# A two-helix minibinder against Mycoplasma SmpB

The starting design was a 63-residue minibinder, two helices joined by a short loop, lying across the SsrA-binding protein SmpB from Mycoplasma. All structures and binding effects here were predicted, not measured, and may be mistaken.

Target sequence: MAKVIAKNPLARWNFDLLETYQAGLVLEGWEVKSIRQKKVDLRGAYCLFRKQELYVVNMHVDRYMNAEGNEKRDRKLLLKKQELRKLALSQKMRGLTIVPVTLTLSPRGLVKLTIALGRGKSKFDKREKIKERDQLRQNRSYF

Starting design: SEERERLRKFIQLVIRKYKEPIKDLKRRIKSGDFDEDDVKNLKMMLRNFKRLLKQAQEKLAAL

Here is the predicted structure of the unmutated complex.
């Protein structure tokens, strides 16, 4: 079964999450080792396109021992071409944001990132008070 | 109350963590590493994160 490595609780706090996708990541060996130890922070990360490729950026992976490397380097996401086109069109045409949600380790040992198309919540959304209360109950041990 | 204090701490976390993508997006827009269409998308994202940060700051002030 897939193992949850990190969650981004800010995703559901700030966005109504719509369609989700599961992406692979291009990682260096030391990054995989640190991720397996849950030494990763997804909070504050976001996704951007560059030259038709999708990246997760501002995702922090602690250095593994004395490995040389950038802890917050841009990491290319691996998705089907059709998925990339749909995400790009949704961002451009519908004004949706691509948000990282959950980082997992598959049973085969592959690191996967769940991303979602999100619509930013309105500050006048009365349902937001209910969601905040429910989210606090779910995130009691968070902090 | 304990629930109000937990909400305050979470909103403070949101504010702290949303300053990071705002700072990063500003740097990328000025970097020259992105073409005109990509810069347009980055600017849209920057506006969205600034709005979300402002909303979080307003919620914190209302506690």
């Amino acid at each position: 079964m897939a193992k949850v490595i990190a969650k981004n609780p800010l995703a559901r706090w700030n966005f109504d999450l719509l369609e989700t996708y599961q992406a692979g990541l291009v990682l260096e060996g030391w990054e995989v080792k640190s991720i397996r130890q849950k030494k990763v922070d997804l909070r504050g990360a976001y996704c951007l396109f560059r030259k038709q490729e999708l990246y997760v950026v501002n995702m922090h992976v602690d250095r593994y021992m004395n490995a040389e490397g950038n802890e917050k380097r841009d990491r290319k996401l691996l998705l089907k071409k059709q998925e990339l086109r749909k995400l790009a069109l949704s961002q451009k045409m519908r004004g949706l944001t691509i948000v990282p949600v959950t980082l997992t380790l598959s049973p085969r040992g592959l690191v996967k990132l769940t991303i979602a198309l999100g619509r930013g919540k309105s500050k006048f959304d009365k349902r937001e008070k209910i969601k905040e209360r429910d989210q606090l109950r779910q995130n009691r041990s968070y902090f | 109350s304990e629930e109000r204090e937990r909400l305050r701490k979470f909103i403070q976390l949101v504010i702290r963590k949303y300053k990071e993508p705002i700072k990063d997006l500003k740097r990328r827009i000025k970097s020259g590493d992105f073409d005109e269409d990509d810069v347009k998308n980055l600017k849209m994202m920057l506006r969205n994160f600034k709005r979300l940060l402002k909303q979080a700051q307003e919620k914190l002030a209302a506690l």

Helix 1 laid L7, F10, I11 and V14 against the target's W13, then ran on to a strand, where P21, D24 and L25 met the target's Y46. The binder's R28, F34 and L42 gathered around the target's L48. Helix 2 came back alongside, bringing M45 and F49 to the target's Y46 and L52 to its N14 and F15.

Each step made one edit to the binder and was compared with the baseline, the best design up to that point.

## The loop and the start of helix 1

We began with D33Y, in the loop, where the aspartate only grazed the target's R50. Computed binding stayed about level, and the baseline stood. The tyrosine also just brushed R50, so neither an acid nor a ring seemed to engage it much from here. On helix 2, M45 and N48 picked up contacts with the target's T97, to no evident benefit.

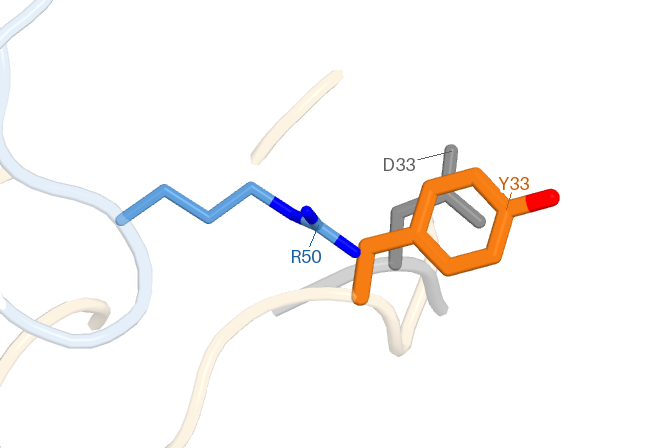
D33Y beside the target's R50, with the old side chain in gray, the new one in orange and target residues in blue, as in every close-up. Dashes in these pictures mark polar contacts in a single prediction; the text goes by what most predictions agree on, which may be fewer bonds.

Step 2, E3D, shortened an acid at the start of helix 1 that had made glancing contact with the target's L136. The edit was computed to be neutral and was set aside. The aspartate had no lasting contact, but there had probably been little to lose.

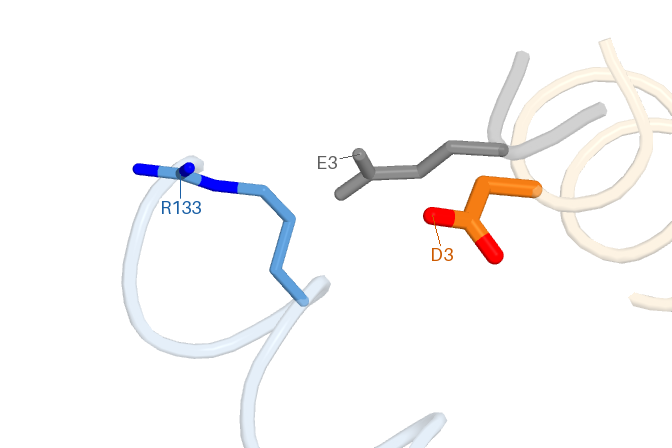
E3D, shown with the target's R133.

## Around the target's Y46 and L48

Next came F49V, on helix 2, where the phenylalanine rested against the target's Y46. This design was predicted to bind worse. Valine had no stable contact with the target, and the binder's P21 and F34 came away from the target's G44 and L48, although the T97 contacts appeared again. The changes spread well beyond the edit, so the missing ring alone need not have been the cause.

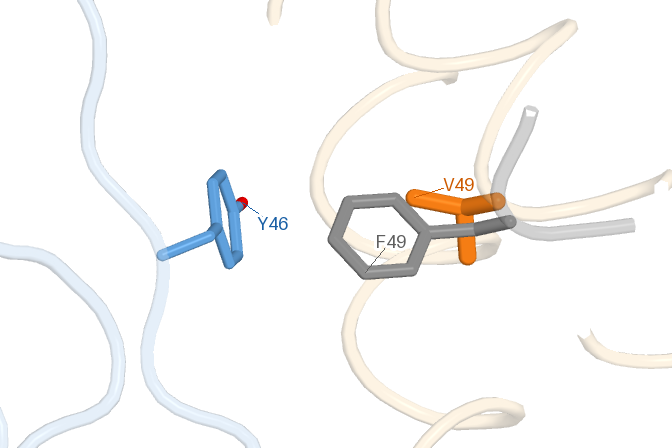
F49V and the target's Y46.

On helix 1, R28 lay over the target's L48 and V57 and formed a salt bridge with its D74. Step 4 tried R28K, and the modelled interaction got weaker. Yet lysine kept all of those contacts, and the binder's M45 even reached L48. Arginine's broad, flat guanidinium may suit this surface better than a compact amine, but the contacts did not explain the difference.

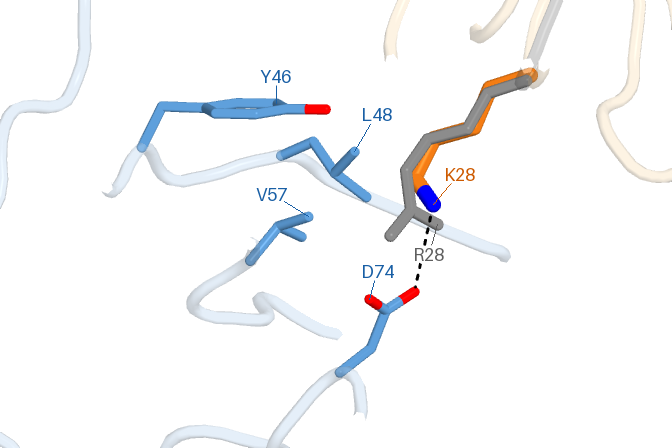
R28K among the target's Y46, L48, V57 and D74.

Step 5 was F34L, in the loop, whose ring sat against the target's L48 and R50. Computed binding went down. Leucine lost L48 and scarcely reached R50, while the binder's R28 ended up near the like charge of R50. An aromatic face can cover a leucine and lie along an arginine at once, and the smaller side chain apparently could not.

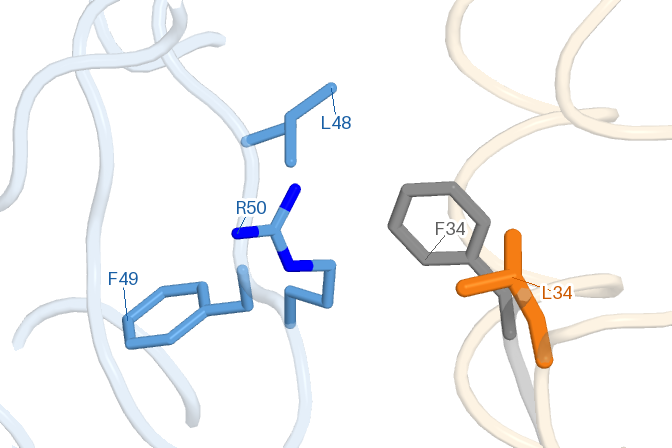
F34L with the target's L48, F49 and R50.

F49W then put a larger ring in place of the binder's phenylalanine on the target's Y46. There was no clear predicted change, so the baseline remained. Tryptophan still lay against Y46, suggesting that the site had room for it. Elsewhere, the binder's M45 gained the target's L48, and its F10 left the target's P9.

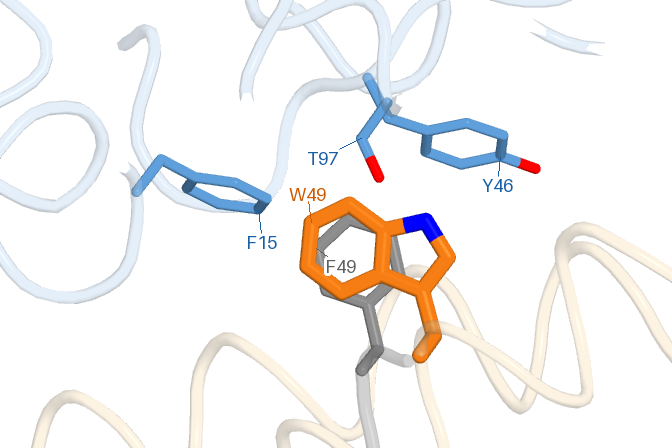
F49W near the target's F15, Y46 and T97.

Step 7, F49G, removed that same Y46-facing side chain altogether. The design was predicted to bind about as well as the baseline, and it was not adopted. Glycine made no steady contact, so the ring appeared dispensable. Lost packing therefore could not by itself account for the valine result, which remained unexplained.

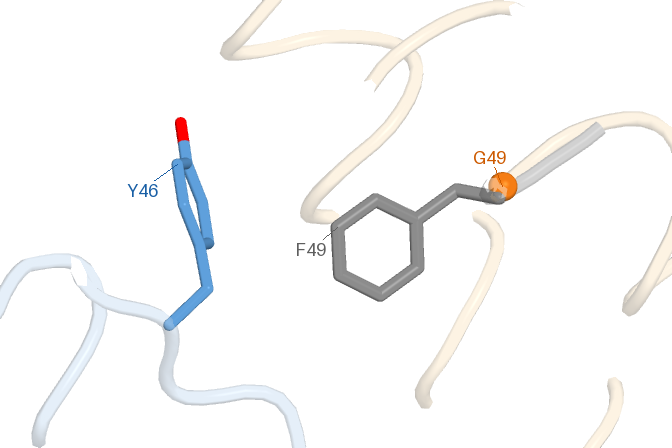
F49G opposite the target's Y46.

## The first turns of helix 2

D37E lengthened an aspartate that had no stable contact with the target. This brought a predicted gain, and the design became the baseline. The glutamate formed a salt bridge with the target's K92, presumably because the extra methylene carried its charged tip far enough out. The binder's Y18 also gained a hydrogen bond to the backbone of the target's L10, and M45 and N48 engaged the target's T97. Those T97 contacts had appeared before without a predicted gain, so they were unlikely to be the whole reason.

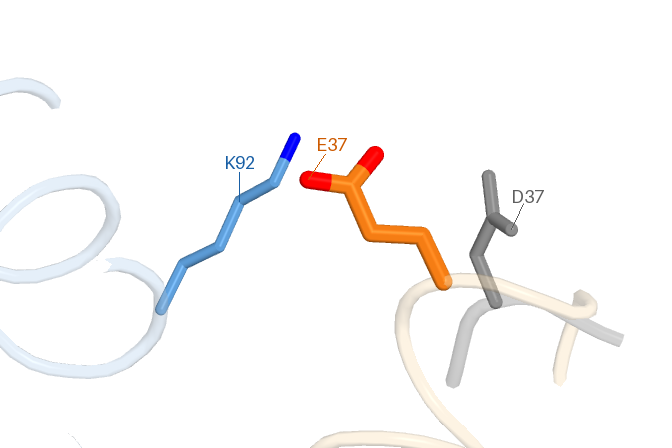
D37E and the target's K92.

With E37 in place, step 9 tried L42V, at a leucine that nestled against the target's L48. The edit was computed to be unfavorable. Valine hardly reached L48, and the binder lost R28's packing on the target's V57, N41's on its Q91, and Y18's hydrogen bond to its L10 backbone. The shorter side chain probably left a gap in the hydrophobic cluster.

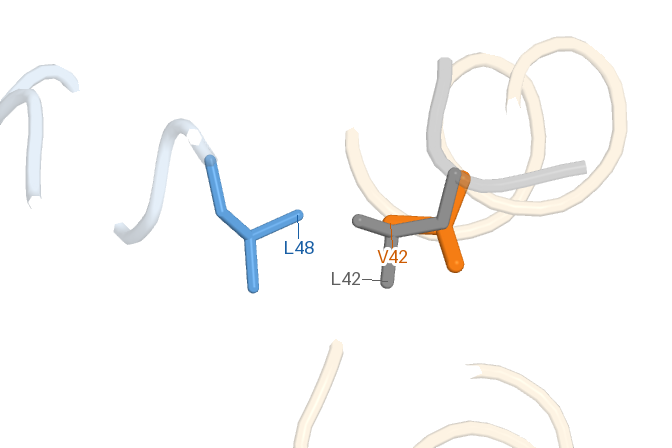
L42V facing the target's L48.

## Along helix 1

In step 10, R6W replaced an arginine that only skimmed the target's R140. The modelled interaction was essentially unchanged, and R6 stayed. Tryptophan did settle against the target's L136 and F143, but these lie near the end of the chain, where added packing may count for little.

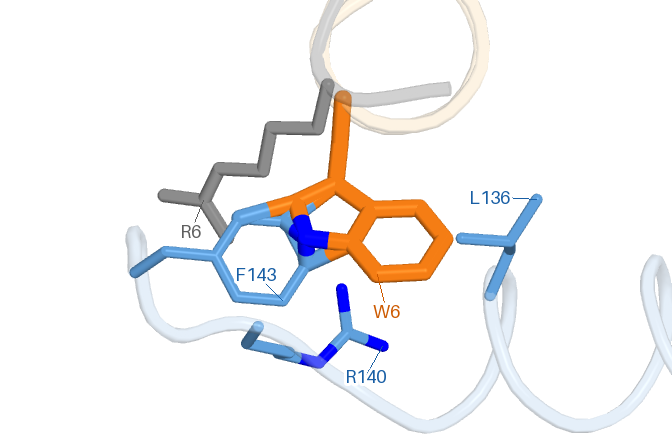
R6W with the target's L136, R140 and F143.

The binder's Y18 lay against the target's L10, N14 and F15, hydrogen bonding to N14 and to the backbone of L10. Step 11 made Y18V. Computed binding went up, and V18 joined E37 in the baseline. Valine made only faint contact with N14. The binder also lost F10's packing on the target's P9, Q55's hydrogen bond to the backbone of its K121, and E58's salt bridge with its K123. These losses did not explain the predicted gain; perhaps the bulky tyrosine had hindered the way the helices seated.

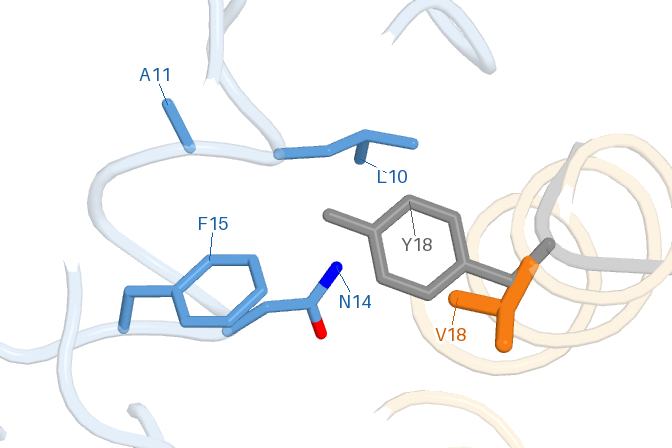
Y18V beside the target's L10, A11, N14 and F15.

L7M followed, at a leucine resting on the target's W13. It produced neither a predicted gain nor a loss, and leucine was retained. Methionine held no steady contact, which suggested that the binder's F10, I11 and V14 covered W13 well enough without it.

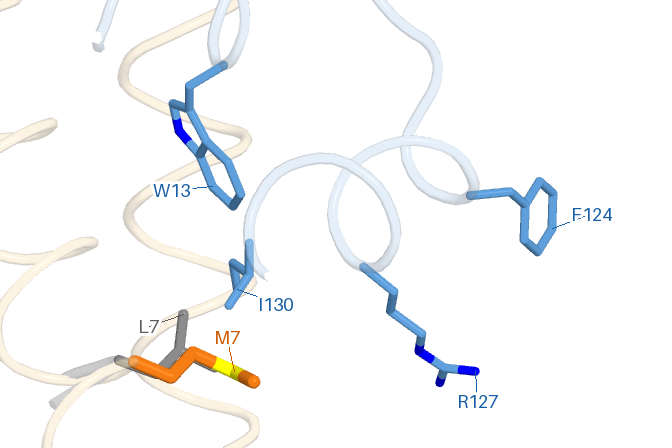
L7M, drawn with the target's W13, F124, R127 and I130.

## The length of helix 2

Step 13, E37R, reversed the charge of the glutamate paired with the target's K92. Computed binding held roughly steady, and the baseline kept E37. Arginine gave up the salt bridge and merely brushed the target's A88. The ion pair thus seemed replaceable, and a long side chain with a water-friendly tip might have been what mattered.

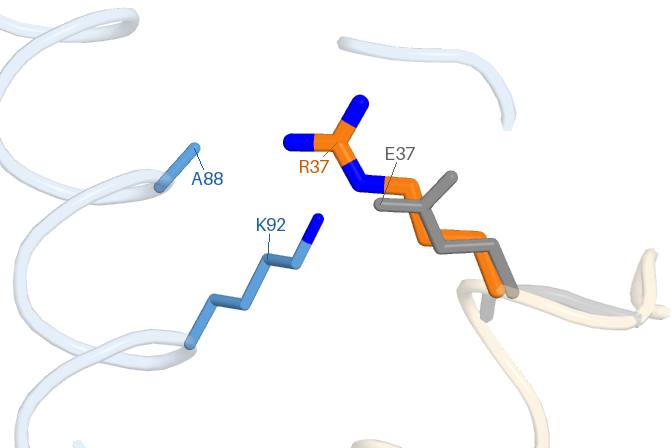
E37R with the target's A88 and K92.

E37L put a hydrophobic residue in place of the same partner of the target's K92. The result was a large predicted loss. Leucine packed against K92, but the binder's N48 lost its hydrogen bond to the backbone of the target's G95, and its D24 left the target's N58. The binder's E20 bonded to N58 instead, and R28 came near the like-charged target R50. Since arginine had managed without the salt bridge, the likelier problem was a nonpolar group at this charged edge, perhaps shifting the whole binder.

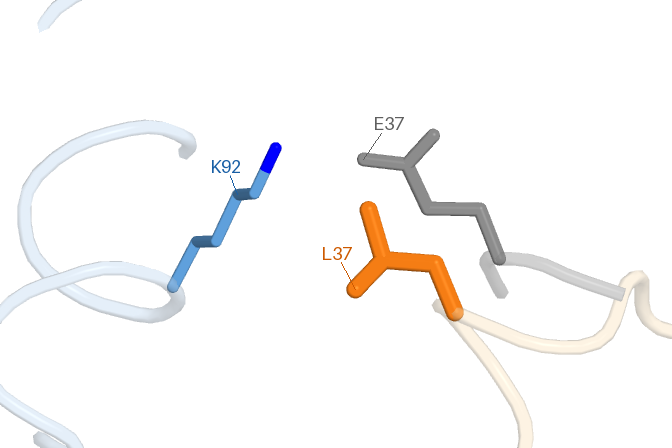
E37L against the target's K92.

Step 15 made K59I near the far end of helix 2, where the lysine by now had no lasting target contact. The edit was computed to make little difference and was not kept. Isoleucine packed on the target's K126, and the binder's Q55 regained the backbone of the target's K121. The binder's E3 met the target's R137, while L7 traded the target's W13 for I130. This end of the interface seemed able to rearrange at little cost or benefit.

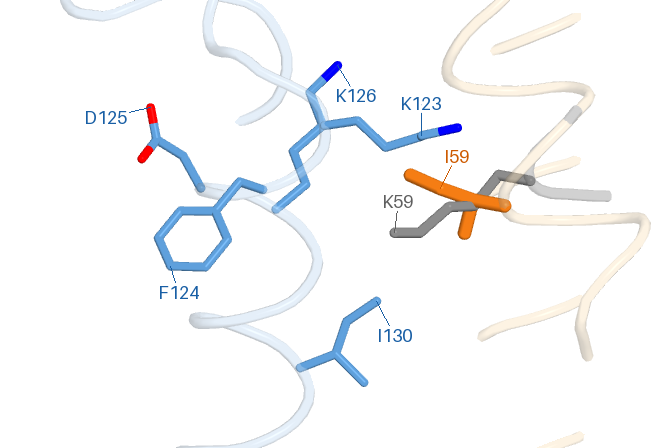
K59I near the target's K123, F124, D125, K126 and I130.

M44V shortened a methionine that stretched across the target's Q91, G95 and L96. The modelled interaction was about as strong as before, leaving the baseline in place. Valine kept only G95, so methionine's extra reach apparently added little.

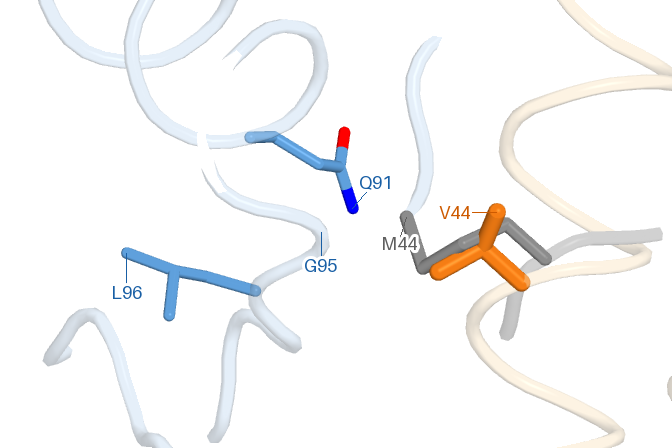
M44V with the target's Q91, G95 and L96.

Step 17 was N41H, at an asparagine in light contact with the target's Q91 and K92. This design was predicted to bind worse. Histidine just grazed Q91, and the binder's M44 and M45 lost the target's L96 and T97, though its F10 recovered the target's P9. The larger ring may have nudged helix 2 away from that patch.

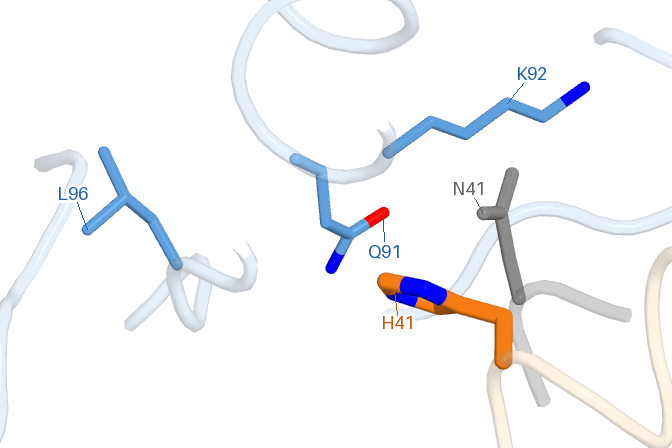
N41H beside the target's Q91, K92 and L96.

## What this target wants

The best design carried Y18V/D37E. It showed a large predicted gain over the start, and its interface was modelled with confidence.

Final design: SEERERLRKFIQLVIRKVKEPIKDLKRRIKSGDFDEEDVKNLKMMLRNFKRLLKQAQEKLAAL

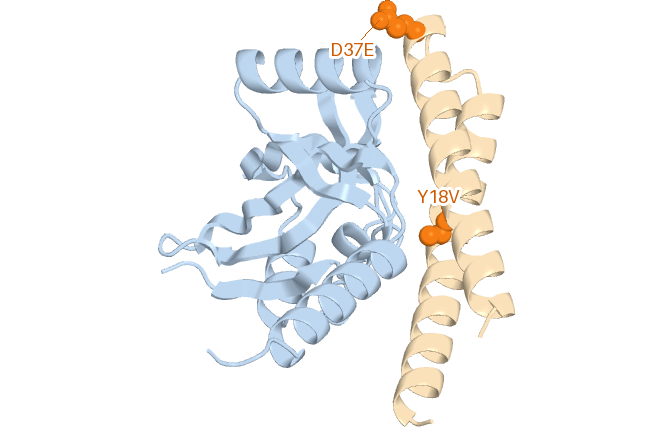
The final complex, with the target in pale blue, the binder in pale orange and the side chains changed by Y18V/D37E as orange spheres.

The predictions favored a well-filled cluster around the target's L48: an aromatic ring at binder position 34, leucine over valine at 42, and arginine over lysine at 28, paired with the target's D74. At binder position 37, near the target's K92, they favored a long, charged side chain, with glutamate and arginine about equal. They preferred valine to tyrosine at 18, and asparagine to histidine at 41.

The models also kept the binder's F10, I11 and V14 on the target's W13, and P21, D24, L25 and M45 on its Y46, though these positions were never edited. Binder positions 3, 6, 7, 33, 44 and 59 tolerated the one substitution each received, and 49 accepted tryptophan or glycine but not valine.

Above all, the predictions argued against leucine at binder position 37 and against trimming the side chains around the target's L48. Extra contacts at the fringe brought no computed benefit by themselves.